Substitutions in a minibinder against FapR

The target was the transcription factor FapR from Bacillota: MVRQLSKAQRQARLVELLQENPFTTDEELAKYFNVSIQTIRLDRMEMAIPELRQRLKQVAEQTFAKVRSISGGELVGELLELELGQHATSVMEVTSDMVAEKSKVCRGDYIFSQANTLAVALIDADVVLTGSARIRYRRPVYLNEKIVARAVLARKKTNKYLVKVVSKVGAEEVFVAKFVVVAR

The starting binder was: RTLEVYYYWSEGFNAYLAFAFDEETGDFFFFKVPDKTVEELEEFAEMQFEEEPGLEIVMVEDN

All structures and outcomes described here were predicted by computation, and none was tested at the bench.

Trial 1 took the starting binder as the template and made E43->Q in its helix, where the glutamate formed a salt bridge with target K160. Computed binding stayed about the same, and the template was kept. The variant could not be placed reliably on FapR, so the glutamine's contacts were unknown.

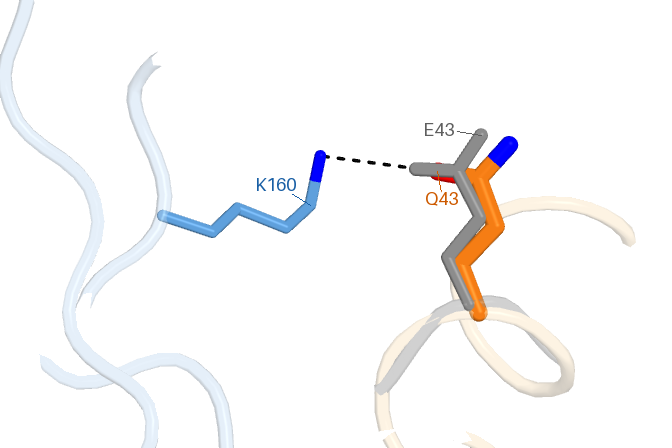
E43->Q beside target K160, with the old side chain in gray, the new one in orange and the target in blue. Only one of the repeated predictions is pictured each time, with dashes for its possible hydrogen bonds; the description keeps to bonds found in a majority of the models.

Trial 2 combined D27->E, K32->M and Q48->L. Binder D27 paired with target R134, K32 lay against target F64, and Q48 hydrogen-bonded to target S132 and the K178 backbone. Predicted affinity was essentially unchanged, and none was carried forward. E27 retained the salt bridge, M32 kept the F64 contact and a backbone bond to target G131, and L48 rested against target S132, A133, R134, K178 and V180. Nonpolar contact may have made up for the lost glutamine bonds.

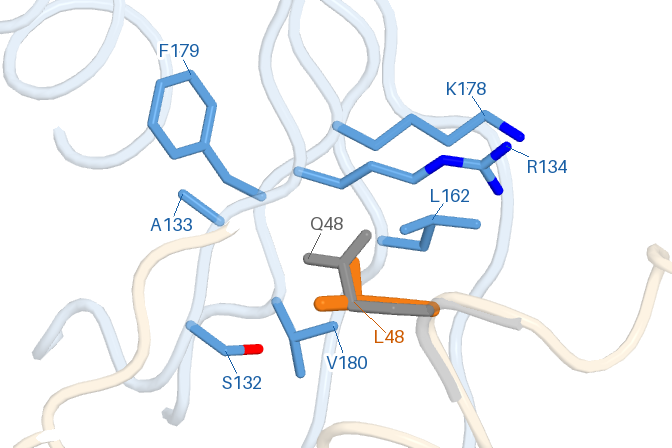
Q48->L among target S132, A133, R134, K178 and V180.

Trial 3 made F21->V and Q48->I, replacing a ring that touched target F23 and L56 and the glutamine bonded to target S132. The calculation disfavored the pair, which was dropped. No dependable complex emerged. Valine may have been too short, or the beta-branched isoleucine awkward in the helix.

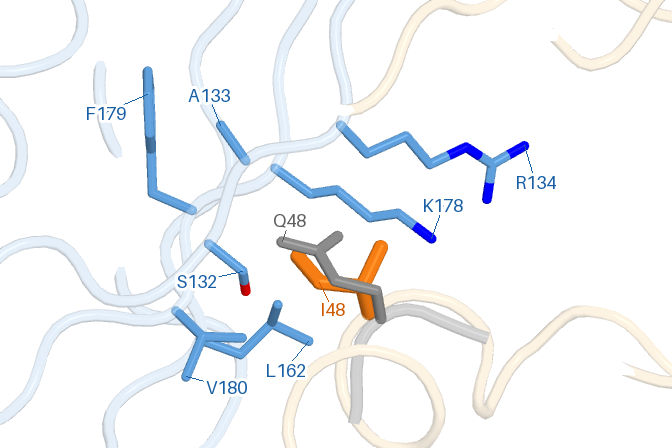
Q48->I with target S132, R134, L162, K178 and V180.

Trial 4 changed the binder's second strand with L17->W and F19->N. L17 only grazed target E61 and F64, whereas F19 lay across target R53, L56 and K57. Computed binding went down, and the template stood. The binding mode was uncertain, but losing an aromatic cover over L56 and the aliphatic stems of its neighbors was a plausible cost, as was crowding by tryptophan.

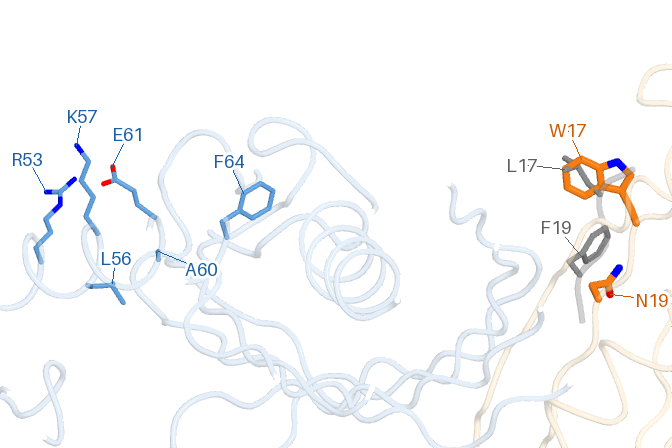
F19->N and L17->W facing target R53, L56, K57, E61 and F64.

Trial 5 brought together Y8->L, L17->I and D35->Y. Binder Y8 touched target K57 and hydrogen-bonded to E61, L17 sat at the margin of the interface, and D35 paired with target R184. Predicted affinity fell, and the set was discarded. Leucine could not supply the tyrosine's hydrogen bond, but without a trustworthy structure the cause stayed open.

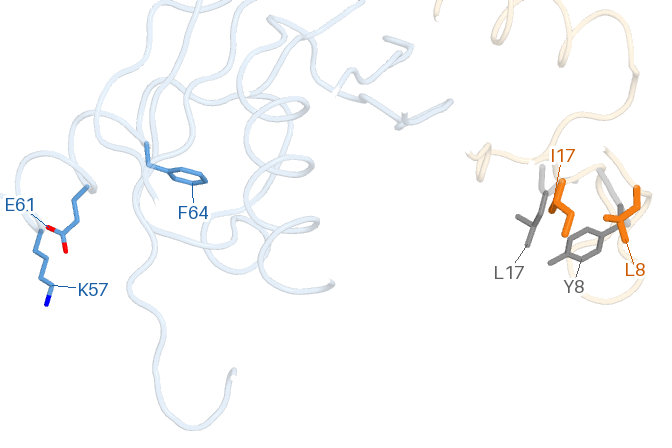
Y8->L and L17->I near target K57, E61 and F64.

Trial 6 made F28->V and D62->S. On the binder's third strand, F28 contacted target F23, L56, V59, A60 and I135; on the fourth, D62 formed salt bridges with target R53 and K57. The calculation was indifferent, so the template stayed. The salt bridges vanished, and V28 reached only F23 and L56 while keeping its backbone bond to I135. That strand pairing, along with new contacts from binder F21 to target T25 and L52, may have cushioned the losses.

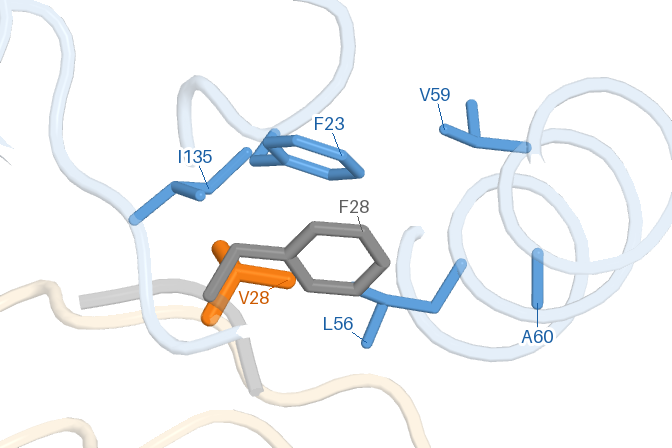
F28->V among target F23, L56, V59, A60 and I135.

Trial 7 paired L17->N, at the edge of target E61 and F64, with Q48->Y, where glutamine lay against target K178 and V180. The variant was expected to be a weaker binder and was set aside. Its placement was unresolved. Tyrosine may have been too bulky for that site, or asparagine a poor fit for the strand.

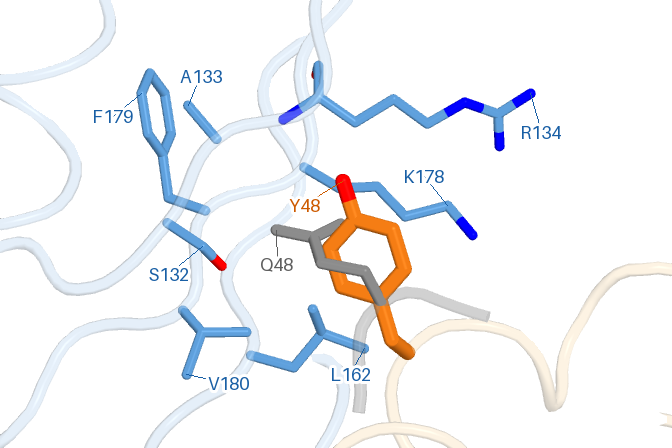
Q48->Y surrounded by target S132, R134, L162, K178 and V180.

Trial 8 made F44->L, Q48->M and E52->A. Binder F44 covered target G131, S132, K160, V180 and V182, Q48 bonded to target S132, and E52 paired with target R134. Computed binding held level, and the template remained. L44 lost S132 and V182, M48 traded hydrogen bonds for packing that included target A133 and F179, and A52 made no lasting contact. A new salt bridge from binder E51 to target K178 perhaps compensated.

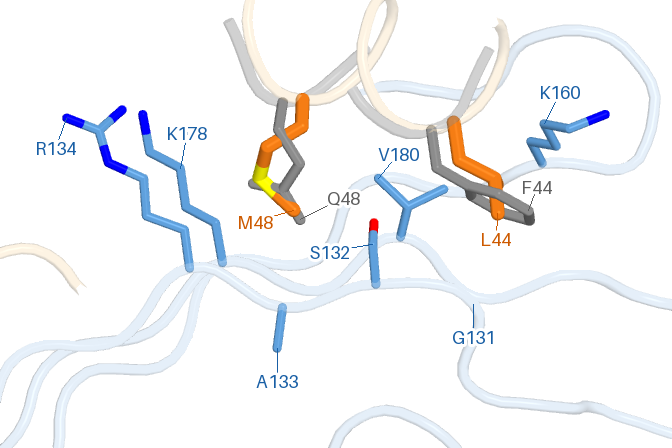
Q48->M and F44->L with target G131, S132, R134, K160, K178 and V180.

Trial 9 made E52->M alone, at the loop glutamate paired with target R134. Predicted affinity hardly moved, and the substitution was not kept. Methionine still leaned on R134, and binder E51 again found target K178, suggesting that the charge at position 52 was replaceable.

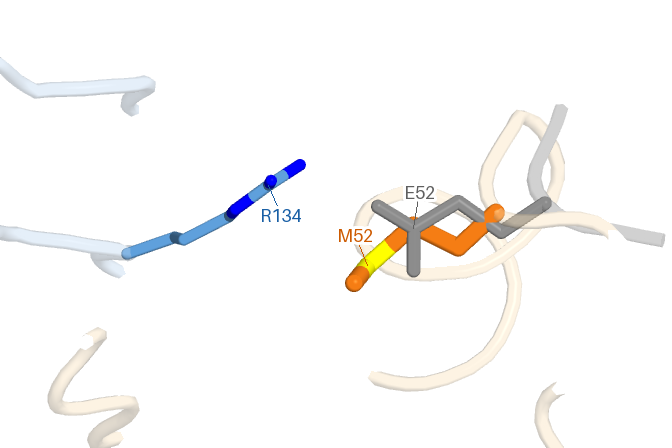
E52->M next to target R134.

Trial 10 made F21->L, where the ring met target F23 and L56. It was computed to be about neutral, leaving the template as it was. Leucine touched the same residues, so this hydrophobic patch apparently did not require an aromatic partner.

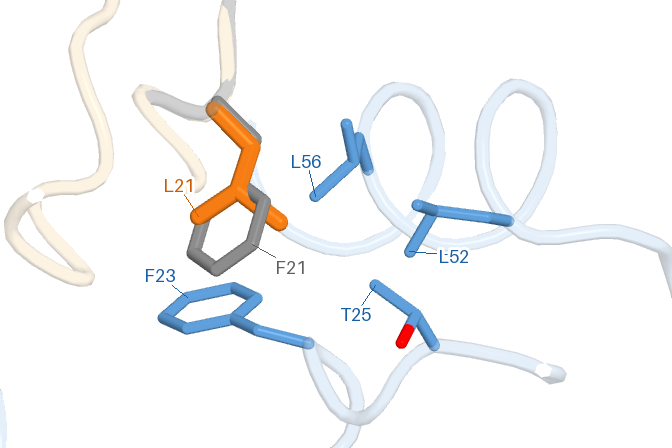
F21->L with target F23, T25, L52 and L56.

Trial 11 combined D27->H, E43->Y and F49->N. The two acids formed salt bridges with target R134 and K160, respectively, and F49 brushed R134. The combination was computed to be unfavorable and was dropped. No reliable arrangement was obtained. Removing acids opposite a basic surface may have hurt, as may putting asparagine in the helix.

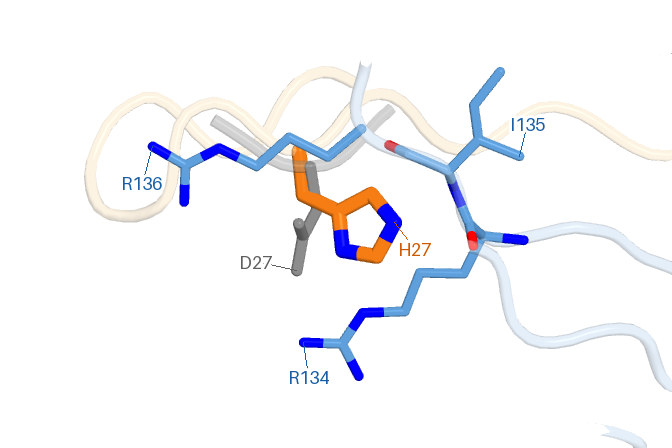
D27->H near target R134, I135 and R136, with the variant superposed on the template's pose.

Trial 12 made D35->I, replacing the loop aspartate that paired with target R184. Predicted affinity rose, and this variant became the template. Isoleucine made no persistent contact with FapR, and binder E43 ceased to lie against target K160. The contacts did not explain the gain.

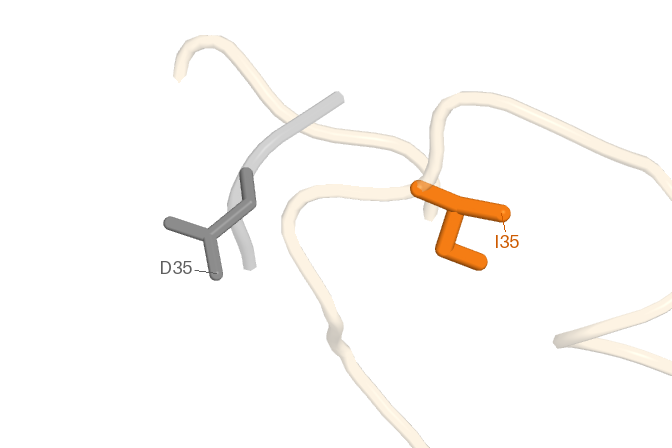
D35->I, with the earlier binder superposed on the new pose and no target residue near enough to draw.

Trial 13 made F30->M and F31->A in the third strand. F30 sat among target A60, T63, F64, F112, A133 and I135, and F31 touched target S132. Computed binding went up by a large margin, and both substitutions entered the template. M30 kept those neighbors except I135, along with its backbone bond to A133, while A31 still touched S132. The backbone of binder F44 gained a hydrogen bond to S132. A flexible methionine and a small alanine may have let the strand and helix seat more comfortably, though their contributions could not be separated.

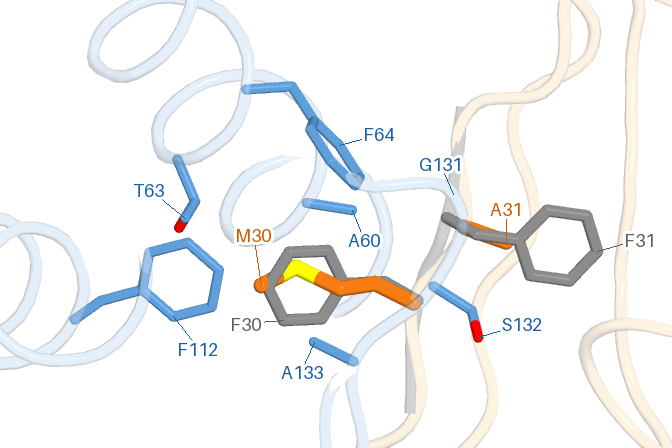
F30->M and F31->A with target A60, T63, F64, F112, S132 and A133.

Trial 14 made A31->L, at the alanine resting on target S132. The calculation disfavored it, and alanine stayed. Leucine only skimmed target F64, G131 and S132. Despite some new contacts elsewhere, binder M30 lost target F64, and binder G12 and F13 lost target R68. Bulk at position 31 probably shifted the binder, a reading consistent with the gain seen when phenylalanine was removed there.

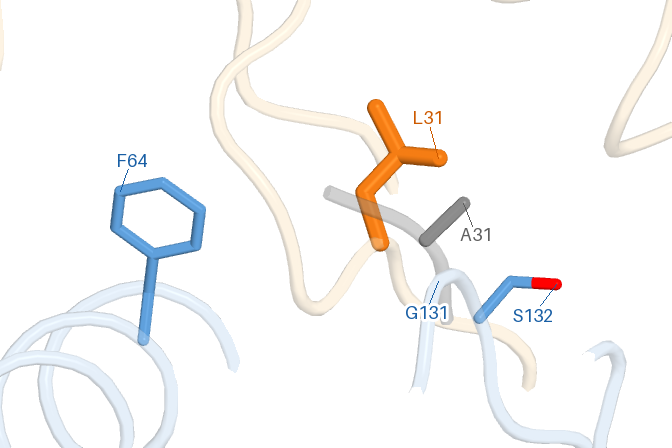
A31->L beside target F64, G131 and S132.

Trial 15 made Y6->D, Y8->R and F49->E. Binder Y6 lay on target R53, Y8 touched target K57 and hydrogen-bonded to E61, and F49 contacted target R134. Predicted affinity fell sharply, and the template was retained. The model gave no convincing complex. Each new charge had an opposite charge nearby on FapR, so the result suggested that aromatic packing, at the interface or within the binder, mattered more than charge matching.

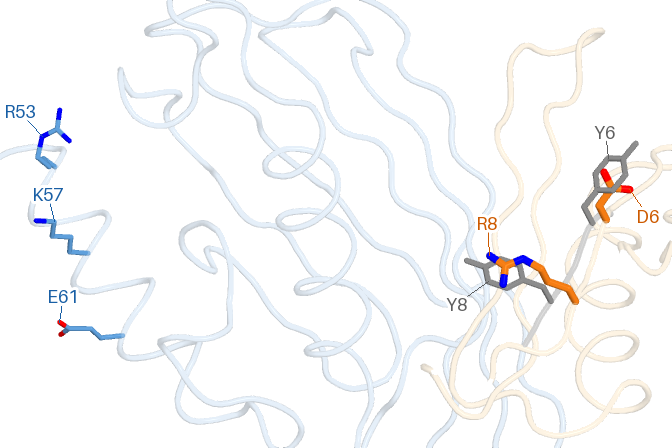
Y8->R and Y6->D facing target R53, K57 and E61.

Trial 16 made F13->D in a binder loop, where the ring touched target F64, A65 and R68. Computed binding was much the same, and F13 stayed. Aspartate made no stable contact, and binder G12 lost its backbone bond to R68, while binder L17 and M47 picked up target E61 and Y161, respectively. This loop apparently contributed less than its contacts implied.

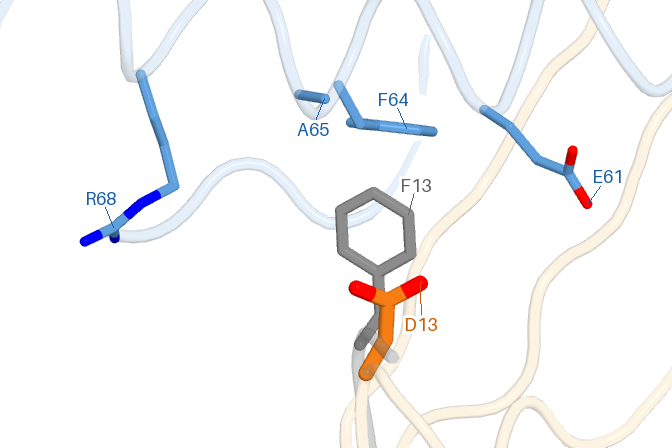
F13->D near target E61, F64, A65 and R68.

Trial 17 made F21->L on the current template, whose ring still met target F23 and L56. The calculation favored it, and it was carried forward. Leucine kept both contacts and added target L52, while binder L17 settled against target E61. Since this substitution had been neutral in trial 10, the intervening changes may have positioned the binder so that leucine could use more of the patch.

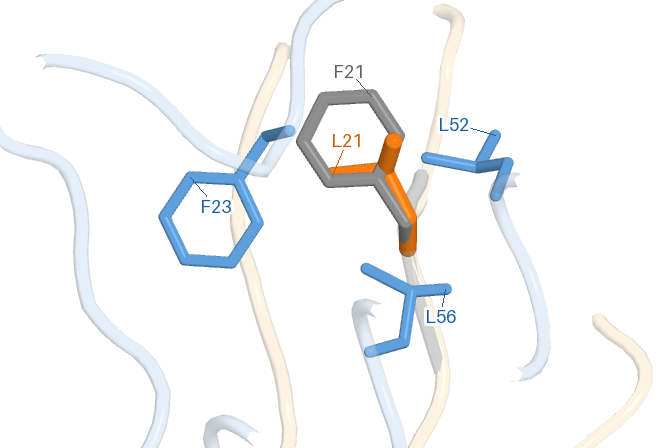
F21->L among target F23, L52 and L56.

Trial 18 made three loop substitutions, V33->A, I35->D and G54->D. V33 just brushed target G131, and neither I35 nor G54 had a consistent partner on FapR. The variant was expected to be a stronger binder and became the template. D35 restored the salt bridge to target R184, while A33 and D54 made no sustained contact. Binder M30 regained target I135, although binder F44 lost its backbone bond to target S132. Because removing D35 had been favorable in trial 12, the salt bridge could not simply be credited; the other loop changes may have mattered as much or more.

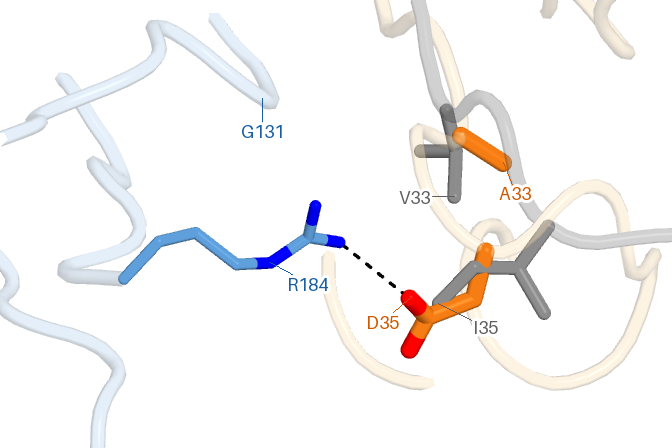
I35->D and V33->A with target G131 and R184.

The best design overall was that of trial 18, which differed from the start by F21->L, F30->M, F31->A, V33->A and G54->D. Its interface was modelled with confidence, and its predicted binding was far better than that of the starting binder. Its sequence was: RTLEVYYYWSEGFNAYLAFALDEETGDFFMAKAPDKTVEELEEFAEMQFEEEPDLEIVMVEDN

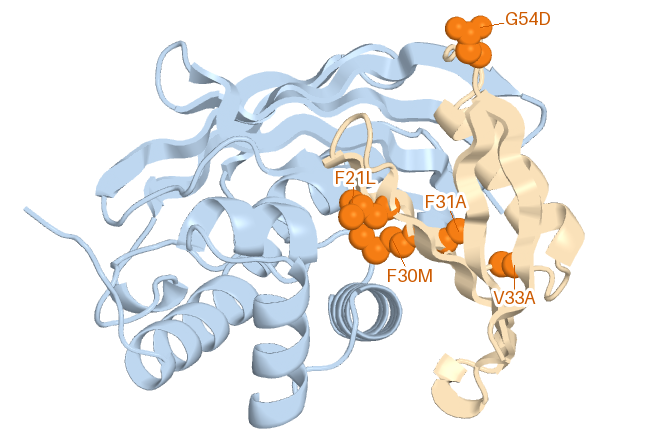
The final complex, with FapR in pale blue, the binder in pale orange and side chains that differ from the start as orange spheres.

Taken together, the predictions favored a binder whose third strand paired with FapR through backbone hydrogen bonds, from positions 28, 30 and 32 to target I135, A133 and G131. Along that strand they preferred methionine at 30, facing target A60, T63 and F64, together with a small residue at 31. The neighboring patch around target L56 suited hydrophobic side chains: leucine at binder position 21, phenylalanine at 19, and phenylalanine or valine at 28. Binder Y6 and Y8 supplied both packing and hydrogen bonds along target R53, K57 and E61. In the binder's helix, a hydrophobic residue at 44 and glutamine, leucine or methionine at 48 were accepted against the target's sheet.

Binder acids met target arginines and lysines around the rim, but those at 43, 52 and 62 could be replaced at little computed cost, as could F13, and position 35 showed no consistent preference. The clearest thing to avoid was bulk at 31. With less certainty, because the substitutions came in groups, the predictions also argued against charged residues in place of the aromatics at 6, 8 and 49, asparagine at 19, valine at 21, isoleucine or tyrosine at 48, and replacing L17.